# An antibody Fv against the acyl carrier protein AcpK

The surface this antibody covers on AcpK, a bacterial acyl carrier protein of polyketide biosynthesis, is formed by helices and adjoining loops, with greasy side chains lying among charged ones. All structures and binding changes described here are computed, and none has been confirmed by measurement.

Target sequence: MTVDDIRSLIEQAVRQVVPGIGERRIDASDSLEALGADSMDRADIVMDVLAGMQLRVPLVETFGPRDIGELATRLHALSGQSAQRRG

Starting heavy and light chains: VH: QVQLQQSGAEVKKPGESLKISCKGSGYKDTLDFIGWVRQMPGKGLEWMGIILFSDSGTRYSPSFQGQVTISADKSISTAYMQWSSLKASDTAMYYCARYGDEFEYDEDPSSEELRNIWGQGTMVTVSS VL: DIQMTQSPSTLSASVGDRVTITCRASQSIGDRLAWYQQKPGKAPKLLIYQASILNSGVPSRFSGSESGTEFTLTISSLQPDDFATYYCQQYKRITLTFGQGTKLEIK

Computed backbone of the complex, before any changes:
């Protein structure tokens, strides 16, 4: 699963979780906060994306990214780390 | 070992205010959501709301929105539930519970200690 | 919100019986379902998470399964210690809703 695939999952989750997002364009430079997600919405979004990636990591390891692009990169890196730890 | 210790039982009259507490101990570097659950006498478990300690963000069940206030003091690892004016129908057992991602994370055996963490309950009785 | 519909509300059974309890989610939740056991005056105790994984220390007579949005808790041979109330809870969403509960009583 590529970084671009993960970005698509994030965008889909944002549209499902954030009320009133509507037809708003979602860019990689957007933060979840700027899109109207509170911390509870962020938890729902990240859990949905992790499920779509079939990735089981502590939610706390997904903190830090400031925008959707950084979040996708972080989740991609975590997927590589998770595979090594299982191996 | 993570544990949740709740404040003692309360006997109150209608119209009085109340703040009950849920203090955590043995906290680890894991994501800590503290949820509150009501159980009326002879009834089932009702999810009331939840708080994330790191930023005090909250989400309430629609049935409890505006009825109670959930808060936290991160410096003493304590969550609170507060009523401004109790009703007789608030008579119930109130549990706090820790919710984290340990239900999803199965790579570390120590995560087993973090999955089943409930306070002992606070019985609140509201009667005239 | 995701509603959890649990059945039956009450179940009467004898020691040694095989019993099943069912929860249905109002939408897909994947495997994000937990089962709890509660005895009077005590906090709920986690039995199963991820729909089918037994929590540490839970007897092997307990099992969980899923099919679509339907989830089943099974006790293969009922013991005296198993008479309690059982709840399912979804954790797909942070709005962590419970099923209505199943009271398991001695026949």
């Amino acid at each position: 699963m590529t970084v671009d695939d993960i970005r698509s999952l994030i965008e889909q989750a944002v549209r499902q979780v954030v009320p009133g997002i509507g037809e708003r364009r979602i860019d990689a430079s957007d933060s979840l906060e700027a899109l109207g997600a509170d911390s509870m919405d962020r938890a729902d979004i990240v859990m949905d994306v992790l499920a779509g990636m079939q990735l089981r990591v502590p939610l706390v390891e997904t903190f830090g990214p400031r925008d959707i692009g950084e979040l996708a990169t972080r989740l991609h890196a975590l997927s590589g780390q998770s595979a090594q730890r299982r191996g | 070992q993570v544990q949740l210790q709740q404040s003692g039982a309360e006997v109150k009259k209608p119209g009085e205010s109340l703040k009950i507490s849920c203090k955590g101990s043995g906290y680890k570097d894991t994501l800590d959501f503290i949820g509150w659950v009501r159980q009326m006498p002879g009834k089932g478990l009702e999810w009331m709301g939840i708080i994330l300690f790191s930023d005090s963000g909250t989400r309430y069940s629609p049935s409890f929105q505006g009825q109670v206030t959930i808060s936290a003091d991160k410096s003493i690892s304590t969550a609170y539930m507060q009523w401004s004016s109790l009703k007789a129908s608030d008579t119930a057992m109130y549990y706090c519970a820790r919710y984290g991602d340990e239900f999803e994370y199965d790579e570390d055996p120590s995560s087993e200690e973090l999955r089943n963490i409930w306070g002992q309950g606070t019985m609140v009785t509201v009667s005239s | 919100d995701i509603q959890m519909t649990q059945s039956p509300s009450t179940l009467s059974a004898s020691v040694g019986d095989r019993v099943t309890i069912t929860c249905r989610a109002s939408q897909s939740i994947g495997d994000r379902l937990a089962w709890y056991q509660q005895k009077p005056g005590k906090a709920p105790k986690l039995l199963i998470y991820q729909a089918s994984i037994l929590n540490s220390g839970v007897p092997s007579r307990f099992s969980g399964s899923e099919s679509g949005t339907e989830f089943t808790l099974t006790i293969s041979s009922l013991q005296p210690d198993d008479f309690a109330t059982y709840y399912c809870q979804q954790y797909k969403r942070i709005t962590l809703t419970f099923g209505q509960g199943t009271k398991l009583e001695i026949k």

Numbering runs sequentially along each chain rather than by an antibody scheme. Residues marked heavy or light belong to the binder, and all others to the target.

## Heavy Asp101→Glu + Tyr105→Leu + Glu107→Pro + light Ile94→Phe

Heavy Asp101 rests on Pro58, heavy Tyr105 on Val57 and Pro58, and light Ile94 on Met40 and Asp44, while heavy Glu107 pairs with Arg86. Is replacing them a downgrade from the starting design?

No, it is predicted to be a lateral move, and the start is retained. Heavy Glu101 reaches Leu59, heavy Leu105 lies against Arg56 and Val57, and light Phe94 covers Met40, Ala43 and Met47. Heavy Pro107 gives up the salt bridge, so gains and losses may cancel.

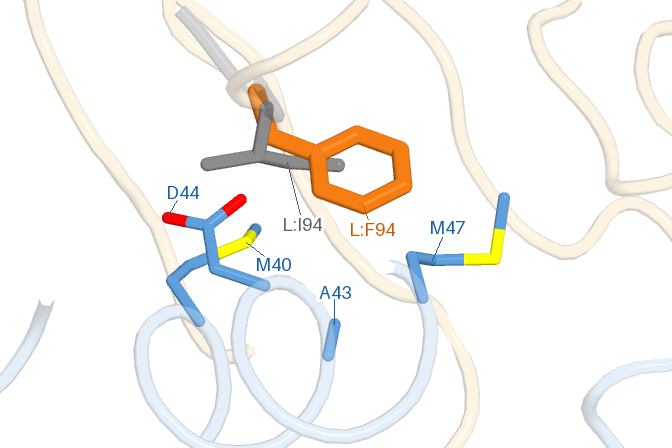
Light Ile94→Phe beside Met40, Ala43, Asp44 and Met47, with the old side chain gray, the new one orange and target residues blue. These views use one predicted model apiece and draw its polar contacts as dashes; the discussion ignores those that don't recur across predictions.

## Heavy Gly57→Val + Tyr105→Phe + light Gly30→Leu + Lys92→Phe

Heavy Gly57 grazes Ser39 and Met40, heavy Tyr105 rests on Val57 and Pro58, light Gly30 has no lasting contact, and light Lys92 pairs with Asp48. Should this design be prioritized?

Yes, predicted binding rises, and it becomes the best design so far. In a shifted pose, heavy Val57 meets Asp38 and Met40, light Leu30 covers Leu50 and Ala51, and light Phe92 covers Met47 and Ala51. Light Arg32 gains a hold on Met47 and the Val57 backbone, while heavy Phe105 disengages. Burying the helix's greasy face probably outweighs the lost salt bridge.

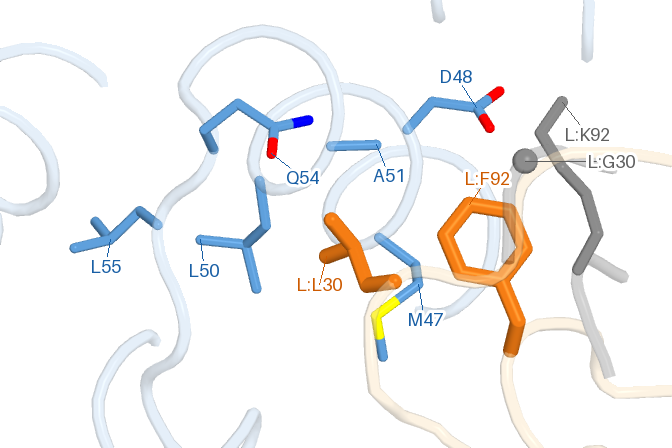
Light Lys92→Phe and Gly30→Leu with Met47, Asp48, Leu50 and Ala51.

## Heavy Val57→Asn + Glu104→Gln + light Phe92→Trp + Arg93→Phe

Heavy Val57 touches Asp38 and Met40, heavy Glu104 Pro58 and the Leu59 backbone, light Phe92 Met47 and Ala51, and light Arg93 Asp44 and Asp48. Are these substitutions tolerated?

No, predicted affinity drops steeply. The pose moves: heavy Asn57 hydrogen-bonds to Ser39, heavy Gln104 hardly engages, light Trp92 keeps only Ala51, and light Phe93 cannot pair with Asp48. Thinner cover over Met40, Met47 and Leu50 may explain the loss.

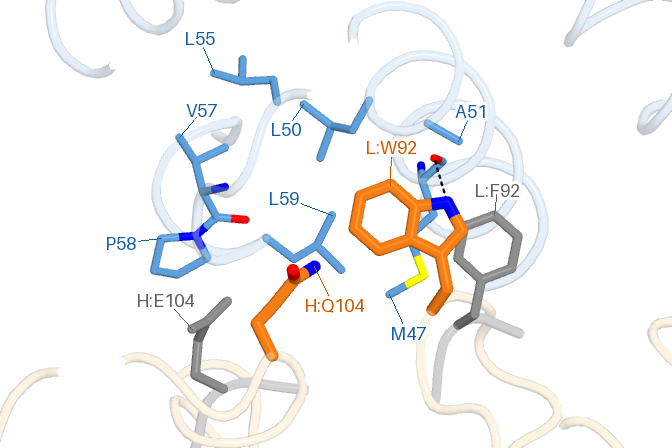
Light Phe92→Trp and heavy Glu104→Gln near Met47, Ala51, Pro58 and Leu59.

## Heavy Asp101→Glu + Glu102→Gly + light Phe92→Lys + Ile94→Leu

Heavy Asp101 and Glu102 only brush the region around Val60. Light Phe92 covers Met47 and Ala51, and light Ile94 meets Met40 and Asp44. Should this variant count as a downgrade?

Yes, a large one in the prediction. The new heavy residues remain peripheral, and light Leu94 adds Met47, but light Lys92 only skims Asp44 and Asp48 as the pose shifts. Light Leu30 also leaves Leu50, so uncovering the hydrophobic patch is a plausible cause.

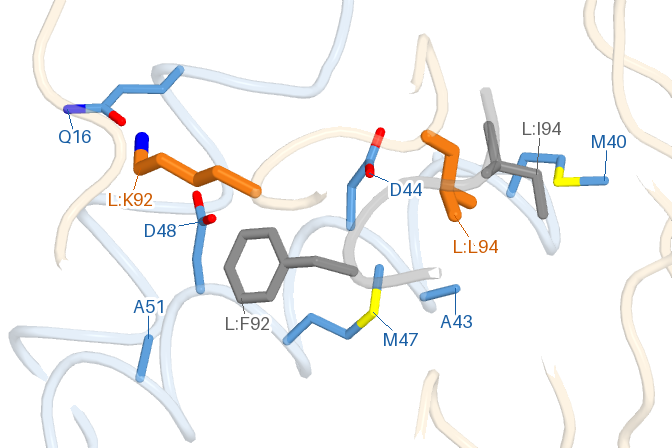
Light Ile94→Leu and Phe92→Lys with Met40, Asp44, Met47 and Ala51.

## Heavy Asp55→Ser + light Arg32→Leu

Heavy Asp55 hydrogen-bonds to Ser39, and light Arg32 lies on Met47 while bonding to the Val57 backbone. Does this pair deserve priority?

No, modelled binding falls sharply. Heavy Ser55 keeps the Ser39 bond, but light Leu32 loses touch, the pose shifts, and light Glu66 parts from Arg56. Leucine may lack the reach and polar tip that suit arginine here.

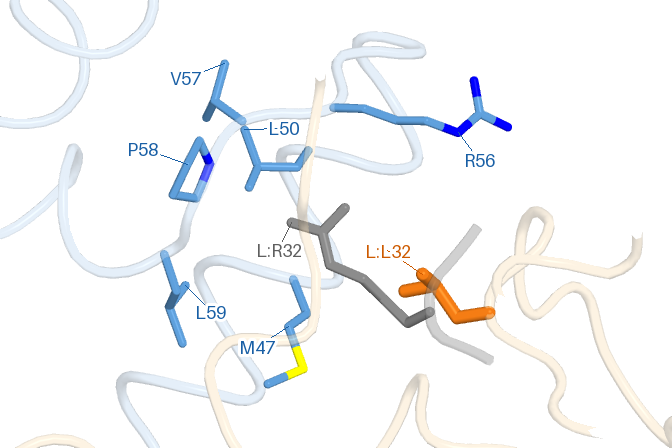
Light Arg32→Leu near Met47, Arg56 and Val57.

## Heavy Phe33→Tyr + light Arg32→Tyr

Heavy Phe33 sits on Met40, and light Arg32 spans Met47 and the Val57 backbone. Can both become tyrosine without loss of affinity?

No, affinity is expected to fall. Each tyrosine keeps its methionine contact, but the Val57 hydrogen bond disappears. That loss, or a hydroxyl brought near greasy Met40, could be responsible.

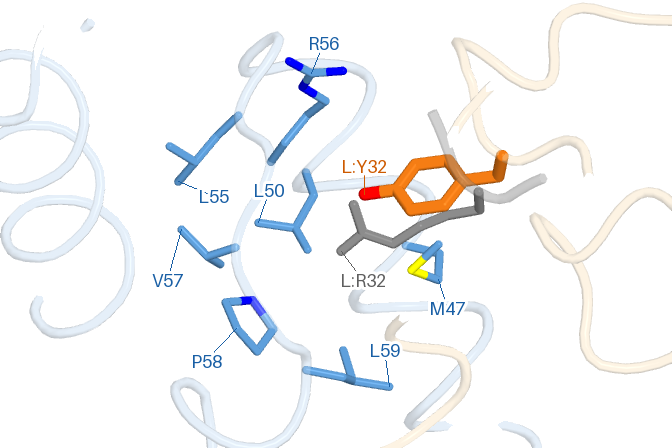
Light Arg32→Tyr near Met47, Leu50 and Val57.

## Heavy Asp55→Pro + light Arg32→Tyr

Heavy Asp55 bonds to Ser39, and light Arg32 engages Met47 and Val57. Is this a step down from the best design so far?

Yes, a large predicted step down. The complex cannot be placed reliably, so its contacts are unknown. Light Tyr32 fared less badly with its previous partner, suggesting that proline adds harm, perhaps by distorting its loop.

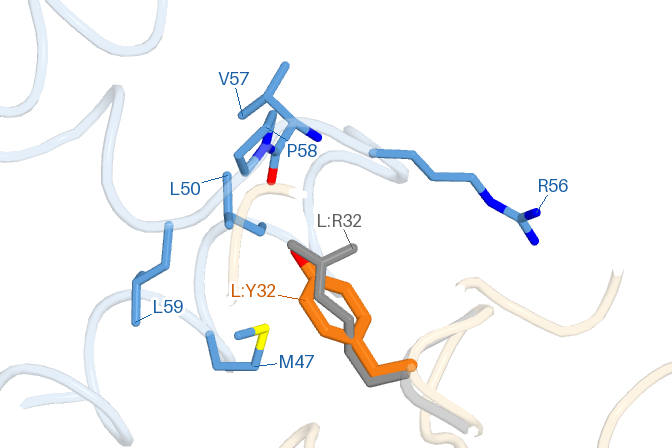
Light Arg32→Tyr, laid onto the earlier design's pose, near Met47 and Val57.

## Heavy Ile50→His + Asp55→Met + light Leu30→Ile + Ile94→Lys

Heavy Ile50 and light Ile94 flank Met40, heavy Asp55 bonds to Ser39, and light Leu30 covers Leu50 and Ala51. Should this combination move up the queue?

No, predicted binding is far weaker, and no trustworthy arrangement emerges. Placing polar histidine and charged lysine beside Met40 may be costly, but the individual effects cannot be separated.

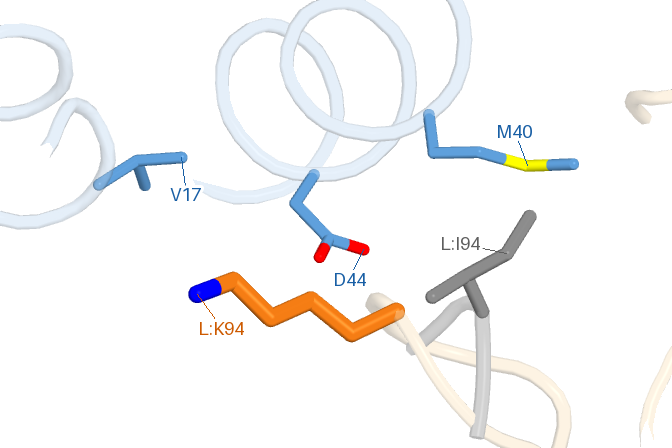
Light Ile94→Lys, laid onto the earlier design's pose, near Met40 and Asp44.

## Heavy Glu107→Trp + light Arg93→Asn

Heavy Glu107 brushes Pro58, while light Arg93 lies on Asp44 and forms a salt bridge with Asp48. Does affinity survive these substitutions?

No, computed affinity falls a long way. The pose shifts, heavy Trp107 finds no stable partner, and light Asn93 only skims Asp44. The salt bridge is gone, but the bulky tryptophan could equally be what unsettles the fit.

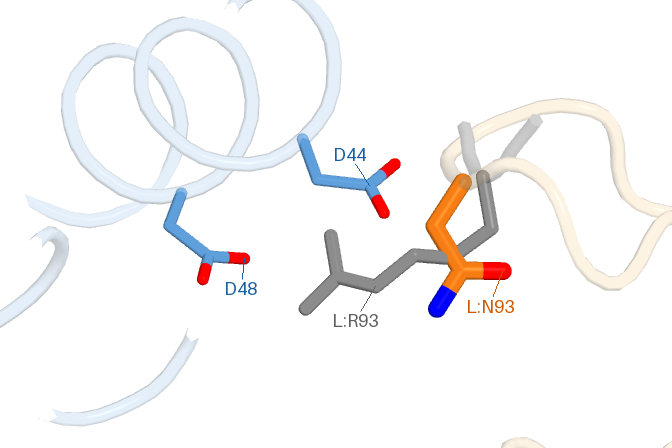
Light Arg93→Asn with Asp44 and Asp48.

## Heavy Glu107→Pro + light Ile94→Phe

Heavy Glu107 hardly reaches Pro58, and light Ile94 touches Met40 and hydrogen-bonds to Asp44 through its backbone. Is this pair a downgrade?

No, it is a predicted upgrade and becomes the best design so far. Heavy Pro107 settles on Val60, and light Phe94 adds Ala43 while keeping the backbone bond. Both probably bury more nonpolar surface. They also appeared in the first design, but with other companions and where heavy Glu107 had a salt bridge to lose.

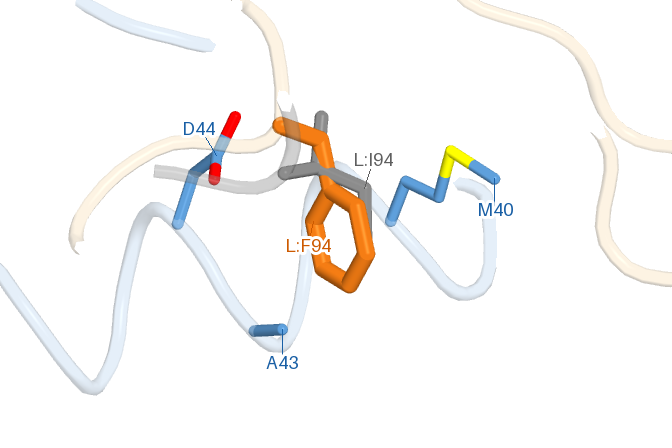
Light Ile94→Phe with Met40, Ala43 and Asp44.

## Heavy Leu52→Asn + light Asp31→Gly

Heavy Leu52 lightly touches Ser39 and Met40, and light Asp31 grazes Arg56. Is this design one to make first?

No, predicted binding falls. Heavy Asn52 gains a hydrogen bond to Ser39, and light Gly31 stays marginal. The contacts do not explain the decline.

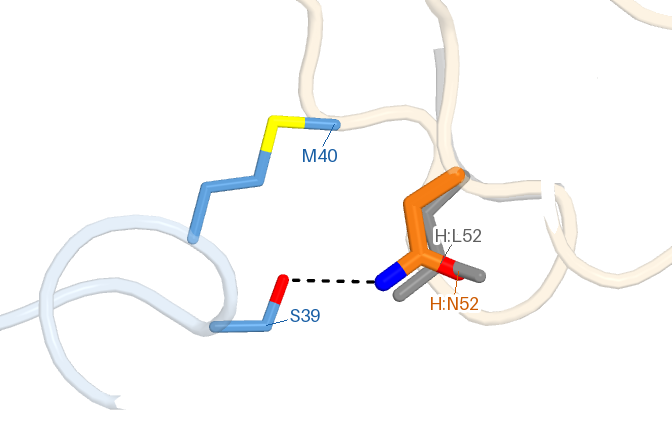
Heavy Leu52→Asn beside Ser39 and Met40.

## Heavy Ile50→Phe + Leu52→Met + Val57→Thr + light Phe94→Leu

Heavy Ile50, heavy Val57, light Phe94 and, more loosely, heavy Leu52 surround Met40. Is replacing them all tolerated?

No, a large loss of affinity is predicted. Heavy Phe50 draws back from Met40 and heavy Glu104 leaves Pro58, while the other replacements keep similar contacts and heavy Arg59 gains Asp44. The enclosure around Met40 may depend on shape as well as greasiness.

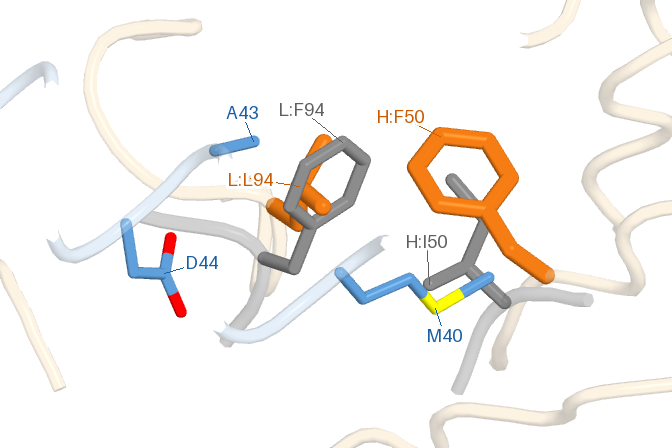
Light Phe94→Leu and heavy Ile50→Phe around Met40, Ala43 and Asp44.

## Heavy Glu104→Phe + Asp106→Gly

Heavy Glu104 rests on Pro58 and bonds backbone to backbone with Val60, while heavy Asp106 has no regular partner. Should this variant be considered a downgrade?

No, the prediction improves, making it the best design so far. Heavy Phe104 and Gly106 hardly touch the target, but heavy Phe105 between them now forms backbone hydrogen bonds with Leu59 and Val60. Glycine's flexibility, or shedding negative charge, may let the loop lie closer.

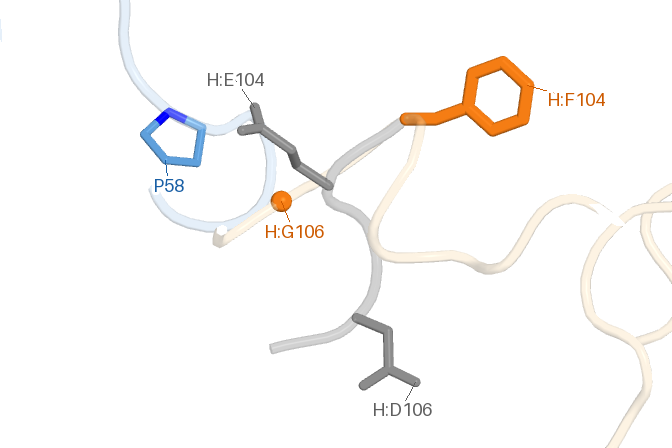
Heavy Glu104→Phe and Asp106→Gly near Pro58, with the old binder laid onto the new pose.

## Heavy Arg59→Gln + light Phe94→Tyr

Heavy Arg59 forms salt bridges with Asp38 and Asp41 and leans on Met40, while light Phe94 covers Met40 and Ala43. Should these substitutions be prioritized?

No, binding is expected to fall. Light Tyr94 keeps the same contacts, and heavy Gln59 stays on Met40 and hydrogen-bonds to Asp44. A neutral amide is probably a poor replacement for a positive charge among these aspartates.

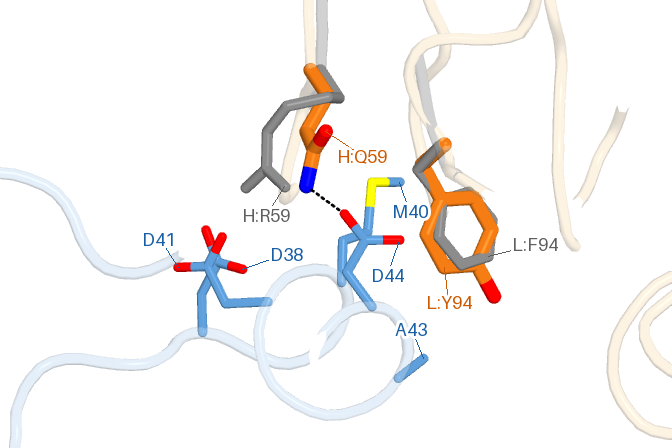
Light Phe94→Tyr and heavy Arg59→Gln with Asp38, Met40, Asp41 and Asp44.

## Heavy Val57→Tyr + light Phe92→Val

Heavy Val57 touches Asp38 and Met40, and light Phe92 spans Met47 and Ala51. Is affinity preserved when their sizes are swapped?

No, modelled affinity declines. Heavy Tyr57 keeps only Asp38 and light Val92 only Met47. New light-chain contacts with Gln54 and Val57 apparently fail to make up for the lost nonpolar packing.

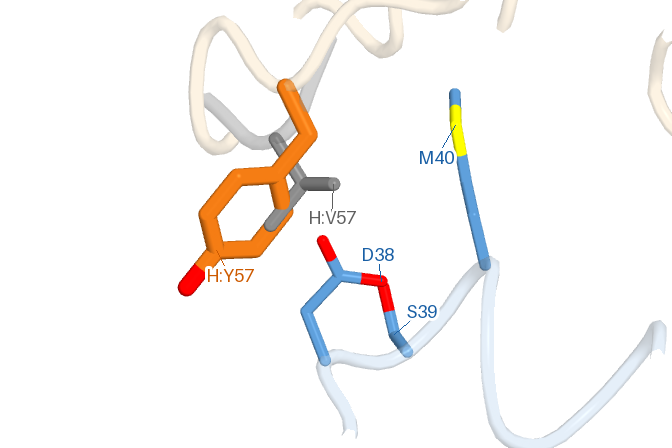
Heavy Val57→Tyr beside Asp38, Ser39 and Met40.

## Heavy Leu52→His + Phe105→Ile

Heavy Leu52 skims Ser39 and Met40. Heavy Phe105 lies on Leu59 and Phe63, with backbone bonds to Leu59 and Val60. Is this design a downgrade?

No, it is predicted to be about level, so the best design so far stands. Heavy His52 remains peripheral, and heavy Ile105 rests on Val60 and Phe63 with the backbone bonds intact. Those bonds may matter more than the ring.

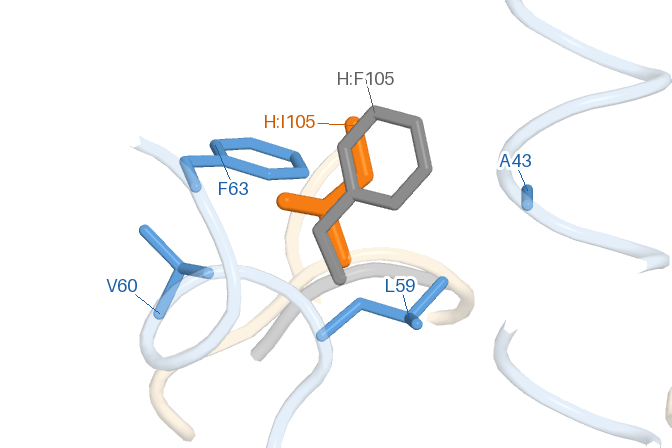
Heavy Phe105→Ile with Leu59, Val60 and Phe63.

## Heavy Gly106→Gln + light Arg93→Ser

Heavy Gly106 brushes Pro58 and Val60, and light Arg93 lies on Asp44 and pairs with Asp48. Is there reason to prioritize this pair?

Not particularly: predicted binding is essentially unchanged, and neither substitution is kept. Heavy Gln106 grazes Pro58 and light Ser93 grazes Asp44. The Asp48 salt bridge and the glycine both seem dispensable here, so the earlier losses involving light Arg93 cannot simply be blamed on that bridge.

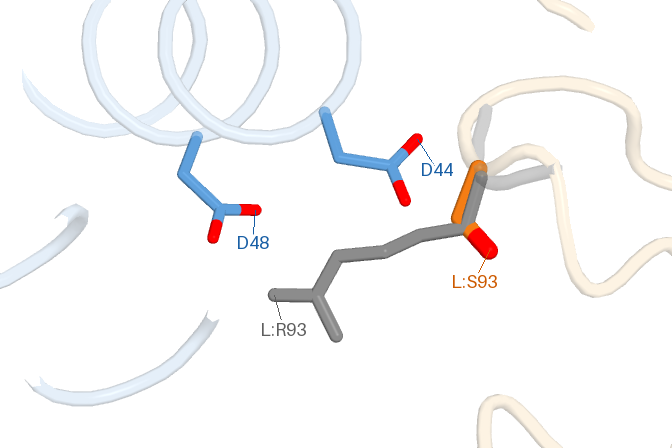
Light Arg93→Ser with Asp44 and Asp48.

## The overall best design

The best design carries heavy Gly57→Val + Glu104→Phe + Tyr105→Phe + Asp106→Gly + Glu107→Pro and light Gly30→Leu + Lys92→Phe + Ile94→Phe. It is predicted to bind far better than the start, with a confidently modelled interface.

Its sequence: VH: QVQLQQSGAEVKKPGESLKISCKGSGYKDTLDFIGWVRQMPGKGLEWMGIILFSDSVTRYSPSFQGQVTISADKSISTAYMQWSSLKASDTAMYYCARYGDEFFFGPDPSSEELRNIWGQGTMVTVSS VL: DIQMTQSPSTLSASVGDRVTITCRASQSILDRLAWYQQKPGKAPKLLIYQASILNSGVPSRFSGSESGTEFTLTISSLQPDDFATYYCQQYFRFTLTFGQGTKLEIK

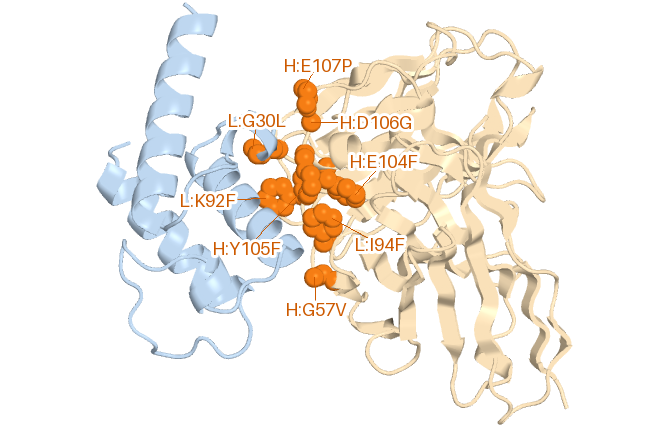
The whole final complex, with the target pale blue, the binder pale orange and side chains that differ from the start as orange spheres.

## What AcpK wants from a binder

The predictions favor close-fitting hydrophobic cover over the target's helices. Heavy Phe33, Ile50 and Val57 and light Phe94 enclose Met40, while light Leu30 and Phe92 cover Met47, Leu50 and Ala51. Heavy position 105 suits phenylalanine or isoleucine, with its backbone bonded to Leu59 and Val60.

Around these patches, they favor heavy Arg59 against Asp38 and Asp41, heavy Asp55 at Ser39, light Glu66 against Arg56, and the long light Arg32 over Met47. Light Arg93 appears replaceable.

They disfavor polar or reshaped side chains around Met40, a lysine, valine or tryptophan at light 92, and losing heavy Arg59, heavy Asp55 or light Arg32. Because every design changes several residues together, these preferences remain inferences about individual positions.